# Designing a minibinder for DSBA oxidoreductase

The target is DSBA oxidoreductase from Streptomyces.

Target sequence: MSDPSPVRAADTAVLDVWCELQCPDCRSALDDLRALRARYGDRLEVRLRHFPLEKHKHAFAAAQAAEEALEQGRGWAYVEAVLERVEELDRRGEAFLVEVARELGLDAEEFDTALIDGRHILIVDADQAEGKAIGVTGTPTYVVGGERLDGGKSQEGLRERIEEILDRLPRAGQRD

Starting binder: MAARLTPKQQKVYDIFMDEMREEAREYLKEYRARKGKKGKKGHKKYRKKLREEMREYNFQFLQWLRENF

The predicted pose of the binder on its target:
């Protein structure tokens, strides 16, 4: 899942991040993701791919919540707000998810319905299955330039590696 | 379950989802009308169970669709 843009450059690089909102390591990744977006601007699209871990009892509901927030136009704002307060998600579960939606000015009653009716299950399950098919076993896991990078145990050096990969990708309209 | 649905499968799944949404809406209407009559714990446990059952039912329906359509 990523915030849609009405226009994307044809040579925009994609960084896929398999992630889930109850994961403290995904919270730790936020600073690196912000730095990457700032450095590369419109040359980089960061896409969140859902990978709810079985051990985190609220992760699947949080993935559905993120999709509903995206549908209501505040996907990344929602993801960041929940991850910054991951301990509250642990403690409060779905009540916290609905509260964050209300704080962001989303339609909280529709949001609450979406957590139950399963409208986003297909999207979440598809992301998880795709992640498993390419070897994702933990979160966060990054895919960029055809390389898979495991961030689930340590974030050390990962941003620099991602930058190395991005800097080597060809740019459309240039041959150097 | 990762495979995209065919157009025929998607039409059937959309009908299924209309039913699931209506059931959730009716649950929440009754839930809000009865708020505070059940203890906080009993209410939270029931909601969790319902959500898990609806997810499992959705998963089984998708599997059936892929195997039979």

All structures and outcomes here are computed predictions, not experimental measurements.

1. Problem: Binder L50 rests against target I116. Is a colleague right to expect weaker binding from L50->Y? Solution: No, predicted binding is comparable, so the starting design remains the running best. Tyrosine keeps the contact, suggesting room for a larger side chain.

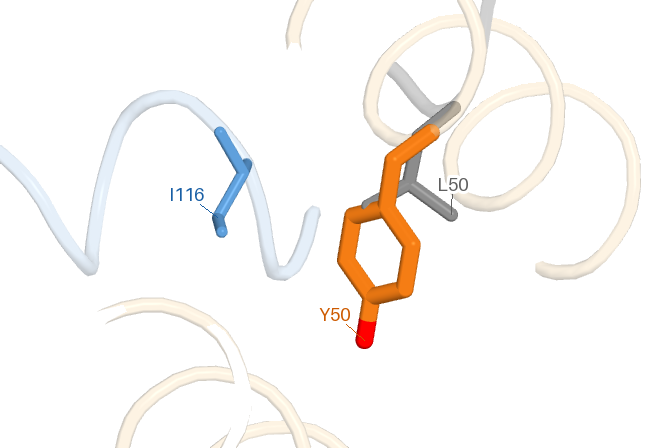
L50->Y beside target I116, with the old side chain gray, the new one orange and the target blue. The close-ups each come from a single predicted structure, whose polar contacts are dashed; the text counts only contacts that most of the models share.

2. Problem: Binder L5 meets target L122, binder R55 and N58 share target I121, R55 also reaches target F60, and binder F59 grazes target D125. Would L5->V/R55->L/N58->M/F59->N make a stronger or weaker candidate? Solution: Weaker, by prediction. The variant cannot be placed reliably on the target, and no single mutation can be blamed.

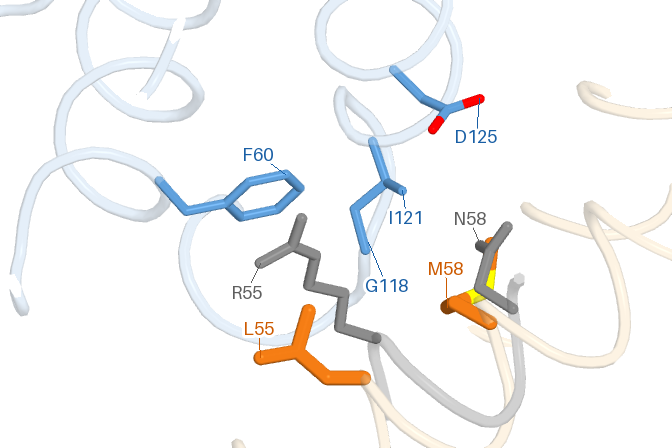
R55->L/N58->M with target F60, G118, I121 and D125.

3. Problem: Binder R21 lies against target D117, near the like charge of target R119. Is R21->Y better, worse or a tie? Solution: A predicted tie, so it is not kept. The ring covers target D117 and G118; removing the positive charge may trade away attraction along with repulsion.

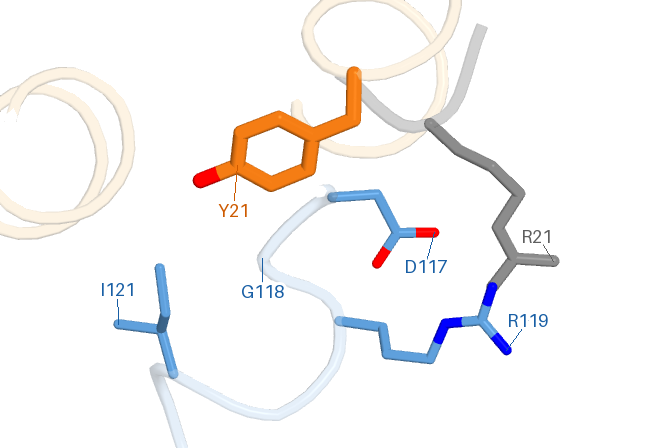
R21->Y with target D117, G118 and R119.

4. Problem: Binder R51 forms a salt bridge with target E94. Is it true that R51->T weakens predicted binding? Solution: No, it is about level, and the running best stands. Threonine only brushes target E94, L115 and I116, so this bridge seems dispensable here.

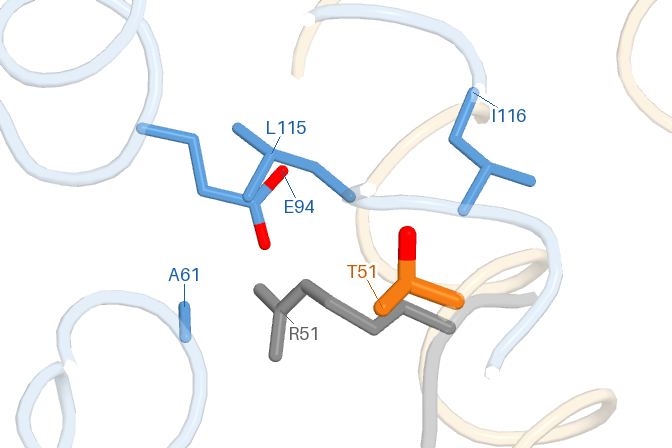
R51->T with target E94, L115 and I116.

5. Problem: Binder Y27, in the first helix, has no lasting contact with the target. Would Y27->K strengthen or weaken the candidate? Solution: It is predicted to strengthen it, and the variant becomes the running best. Lysine makes no lasting contact either, and small shifts elsewhere do not clearly explain the gain.

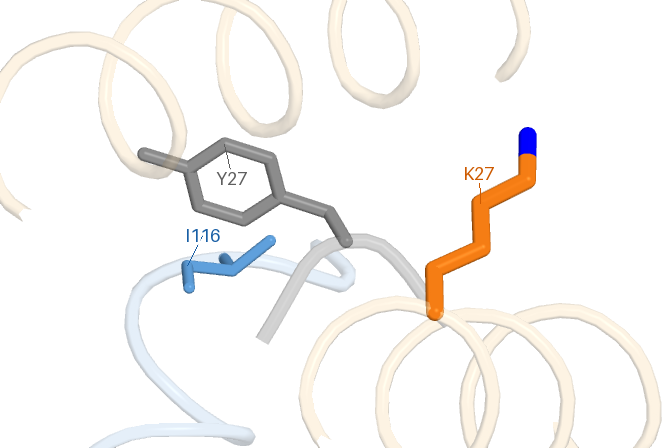
Y27->K with target I116.

6. Problem: Binder A2 grazes target A129, and binder R4 grazes target A126 and E130. Binder R47 and R51 both touch target I116 and pair with target E94, while R47 also pairs with target D112. How would you tag A2->T/R4->P/R47->N/R51->M: better, worse or tie? Solution: Worse, as modelled. Binder T2 only skims the surface, P4 and N47 make no stable contact, and M51 leans on target E94 and L115. The lost salt bridges are a plausible cause, though no mutation is tested alone.

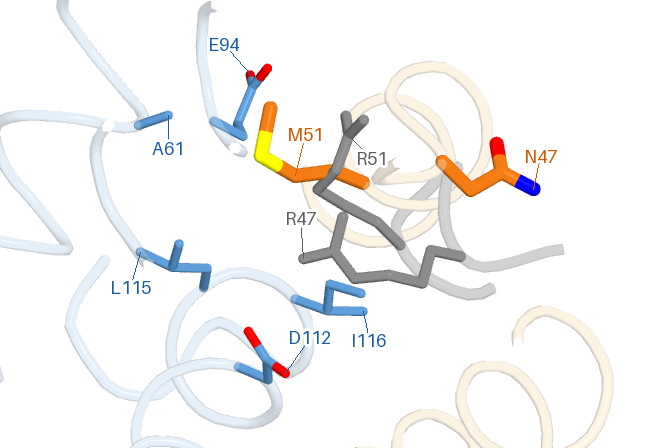
R47->N/R51->M with target E94, D112, L115 and I116.

7. Problem: Binder R47, in the second helix, bridges target E94 and D112. Would you agree that R47->Y should bind more poorly than the running best? Solution: Yes, predicted binding is poorer. Tyrosine scarcely reaches target D112, and the neutral ring probably cannot replace the two salt bridges in this setting.

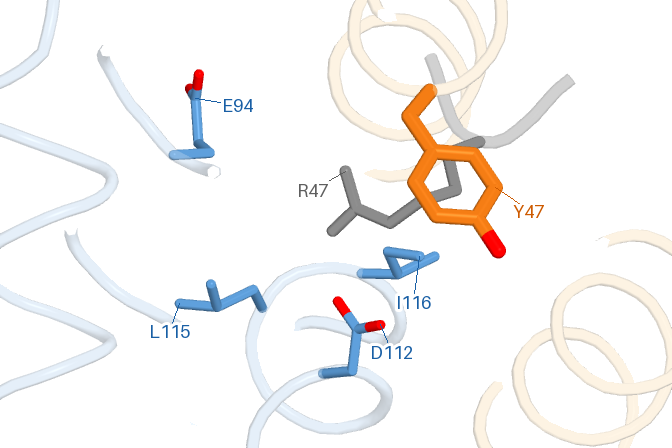
R47->Y with target E94, D112 and I116.

8. Problem: With binder R47 still bridging those two target acids, would R47->E give a stronger or weaker candidate? Solution: Far weaker in the prediction, with no dependable binding arrangement. A negative side chain facing two negative partners likely adds repulsion to the loss of attraction.

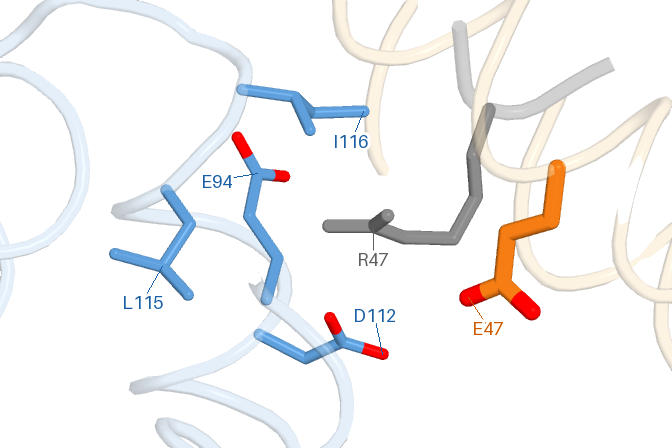
R47->E with target E94 and D112.

9. Problem: Binder Y13, in the first helix, sits against target L122. Is Y13->F better, worse or a tie? Solution: Worse, by prediction. Phenylalanine lacks only the hydroxyl and still meets target L122, so the contacts leave the loss unexplained.

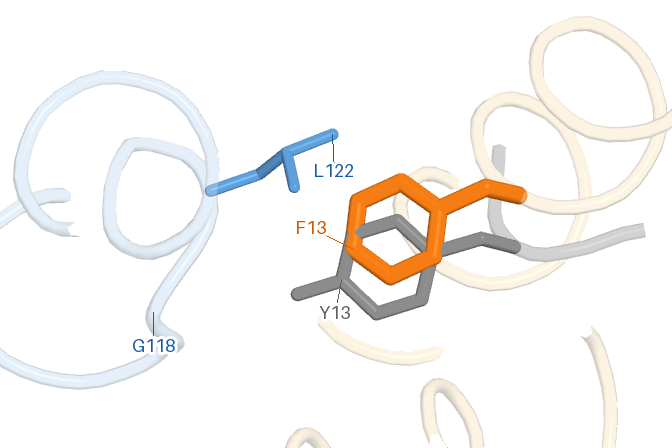
Y13->F with target G118 and L122.

10. Problem: Binder M17 lies along target D117, G118 and R119. A colleague expects M17->R to weaken binding; do you? Solution: Predicted binding is comparable, and methionine stays. Arginine touches target R119 and hydrogen-bonds to its backbone, perhaps offsetting the lost packing on the other two residues.

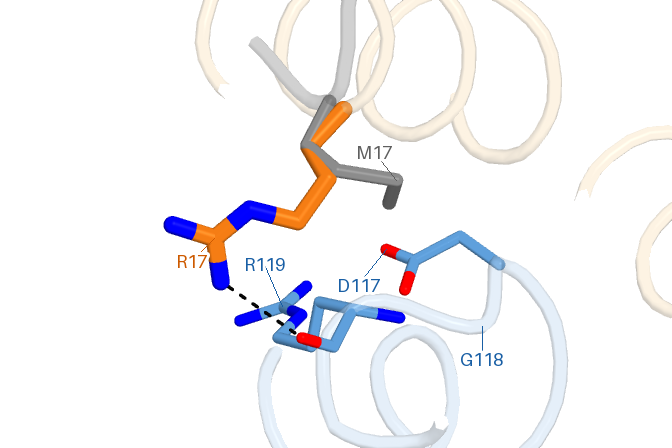
M17->R with target D117, G118 and R119.

11. Problem: Binder F59, in the second helix, presses against target I121. Would F59->Y be a stronger or weaker candidate? Solution: Stronger, as computed, and it joins K27 in the running best. The ring retains its contact and adds packing and a hydrogen bond with target D125. The hydroxyl likely helps by reaching a polar partner without sacrificing the hydrophobic contact.

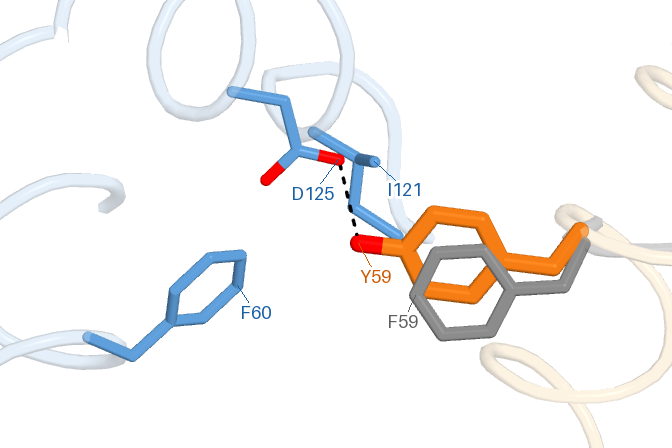
F59->Y with target F60, I121 and D125.

12. Problem: Binder A24 touches target D117, and binder R47 bridges target E94 and D112. Binder L50 meets target I116, and binder R55 lies on target F60 and I121. Which tag fits A24->V/R47->Y/L50->K/R55->P: better, worse or tie? Solution: Far worse, by prediction. Valine spreads across target T113, I116 and D117, tyrosine hydrogen-bonds to target D112, and lysine stays on target I116, but proline hardly reaches target I121. Proline may disrupt the second helix, and lysine may suit its hydrophobic neighbour poorly, though the effects cannot be separated.

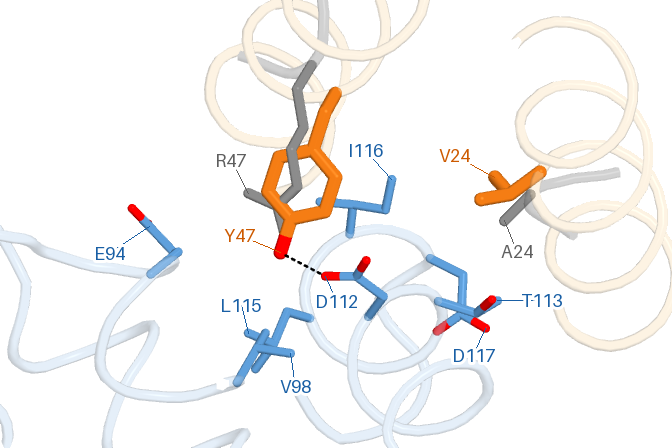
A24->V/R47->Y with target E94, D112, T113, I116 and D117.

13. Problem: Binder K45, in the second helix, has no persistent target partner. Is it true that K45->A lowers predicted binding? Solution: No, it is much the same, and the running best is unchanged. Alanine finds no partner either, suggesting that this position matters little to the interface.

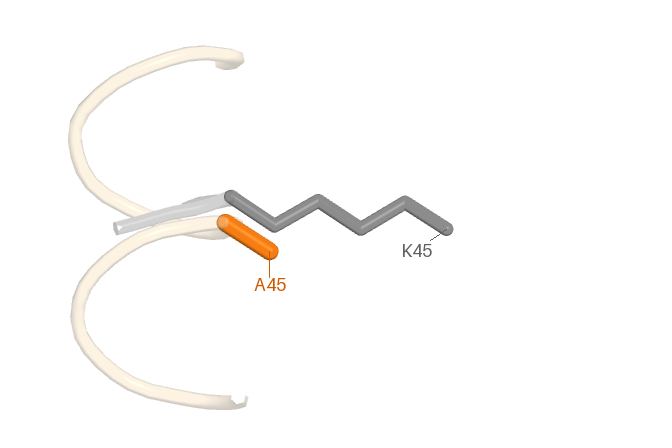
K45->A, with no target residue near enough to draw.

14. Problem: Binder M20 grazes target D117, and binder R21 touches target R119. Binder R32 and R51 form salt bridges with target D112 and E94, respectively. Would M20->R/R21->K/R32->A/R51->E be stronger or weaker? Solution: Far weaker, as modelled, and no trustworthy complex emerges. Since threonine is tolerated at binder position 51, losing that bridge alone is an unlikely explanation. Repulsion between the new glutamate and target E94 may contribute, as may the other mutations.

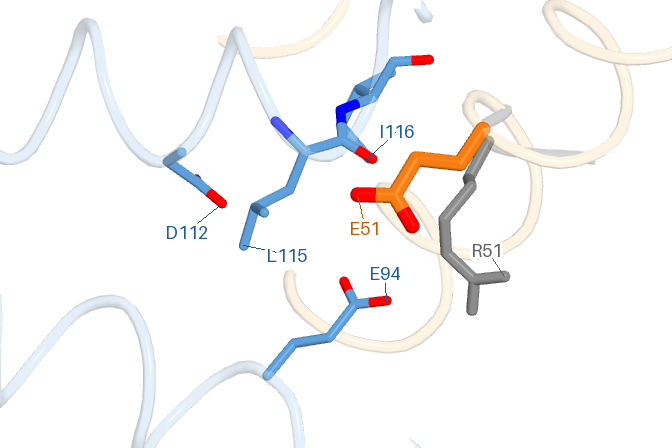
R51->E laid onto the earlier design's pose, with target E94, D112, L115 and I116.

15. Problem: Binder R25 pairs with target E110 and touches target T113, while binder R47 bridges target E94 and D112. Binder K48 has no regular partner, and binder N58 touches target I121 and hydrogen-bonds to the backbone of target G118. Is R25->K/R47->Y/K48->E/N58->F better, worse or a tie? Solution: Better, by prediction, and all four mutations are kept. Lysine stays on target T113, and tyrosine lies against target E94 and I116. Glutamate forms a salt bridge with target K57 despite sitting near target E94, and phenylalanine covers target G118, I121 and L122. The new bridge and broader packing may outweigh the cost that R47->Y shows alone, but no single mutation can take the credit.

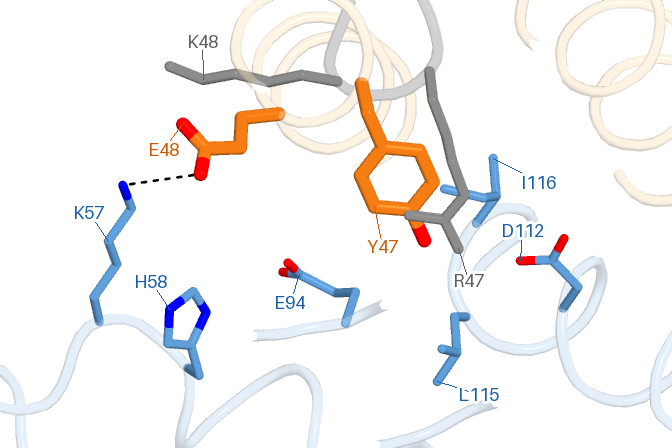
R47->Y/K48->E with target K57, E94, D112 and I116.

The overall best carries R25->K/Y27->K/R47->Y/K48->E/N58->F/F59->Y. It is predicted to be far better than the start, with a confidently modelled interface.

Final binder: MAARLTPKQQKVYDIFMDEMREEAKEKLKEYRARKGKKGKKGHKKYYEKLREEMREYFYQFLQWLRENF

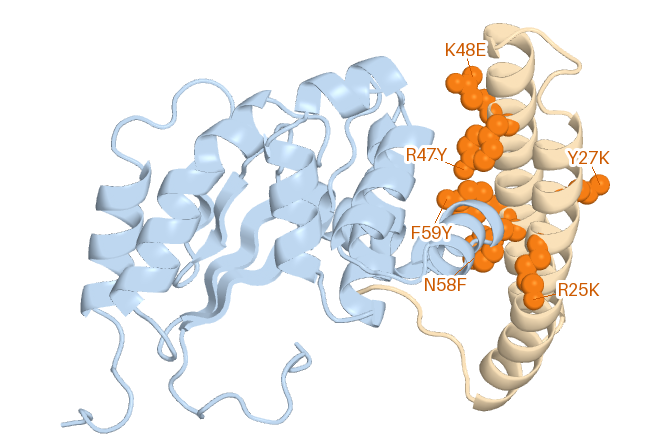
The final complex, with the target pale blue, the binder pale orange and side chains that differ from the start as orange spheres.

The predictions favor a binder that covers two hydrophobic patches. Binder A24, L28, Y47 and M54 gather around target I116, while binder L5, Y13, F58, Y59 and L62 cover target I121 and L122. Nonpolar or aromatic side chains suit these positions, with tyrosine preferred to phenylalanine at 13 and at 59, where it hydrogen-bonds to target D125.

Around these patches, the favored design pairs opposite charges: binder R21, R32 and R51 meet target E110, D112 and E94, and binder E48 meets target K57. Lysine beats tyrosine at binder position 27 for unclear reasons. At position 47, arginine beats tyrosine as a lone choice, and tyrosine succeeds only alongside other mutations.

The predictions argue against glutamate at binder position 47. Less certainly, because the evidence comes from combined mutations, they also discourage glutamate at 51, proline within the second helix, and removing the positive charges at 47 and 51 together.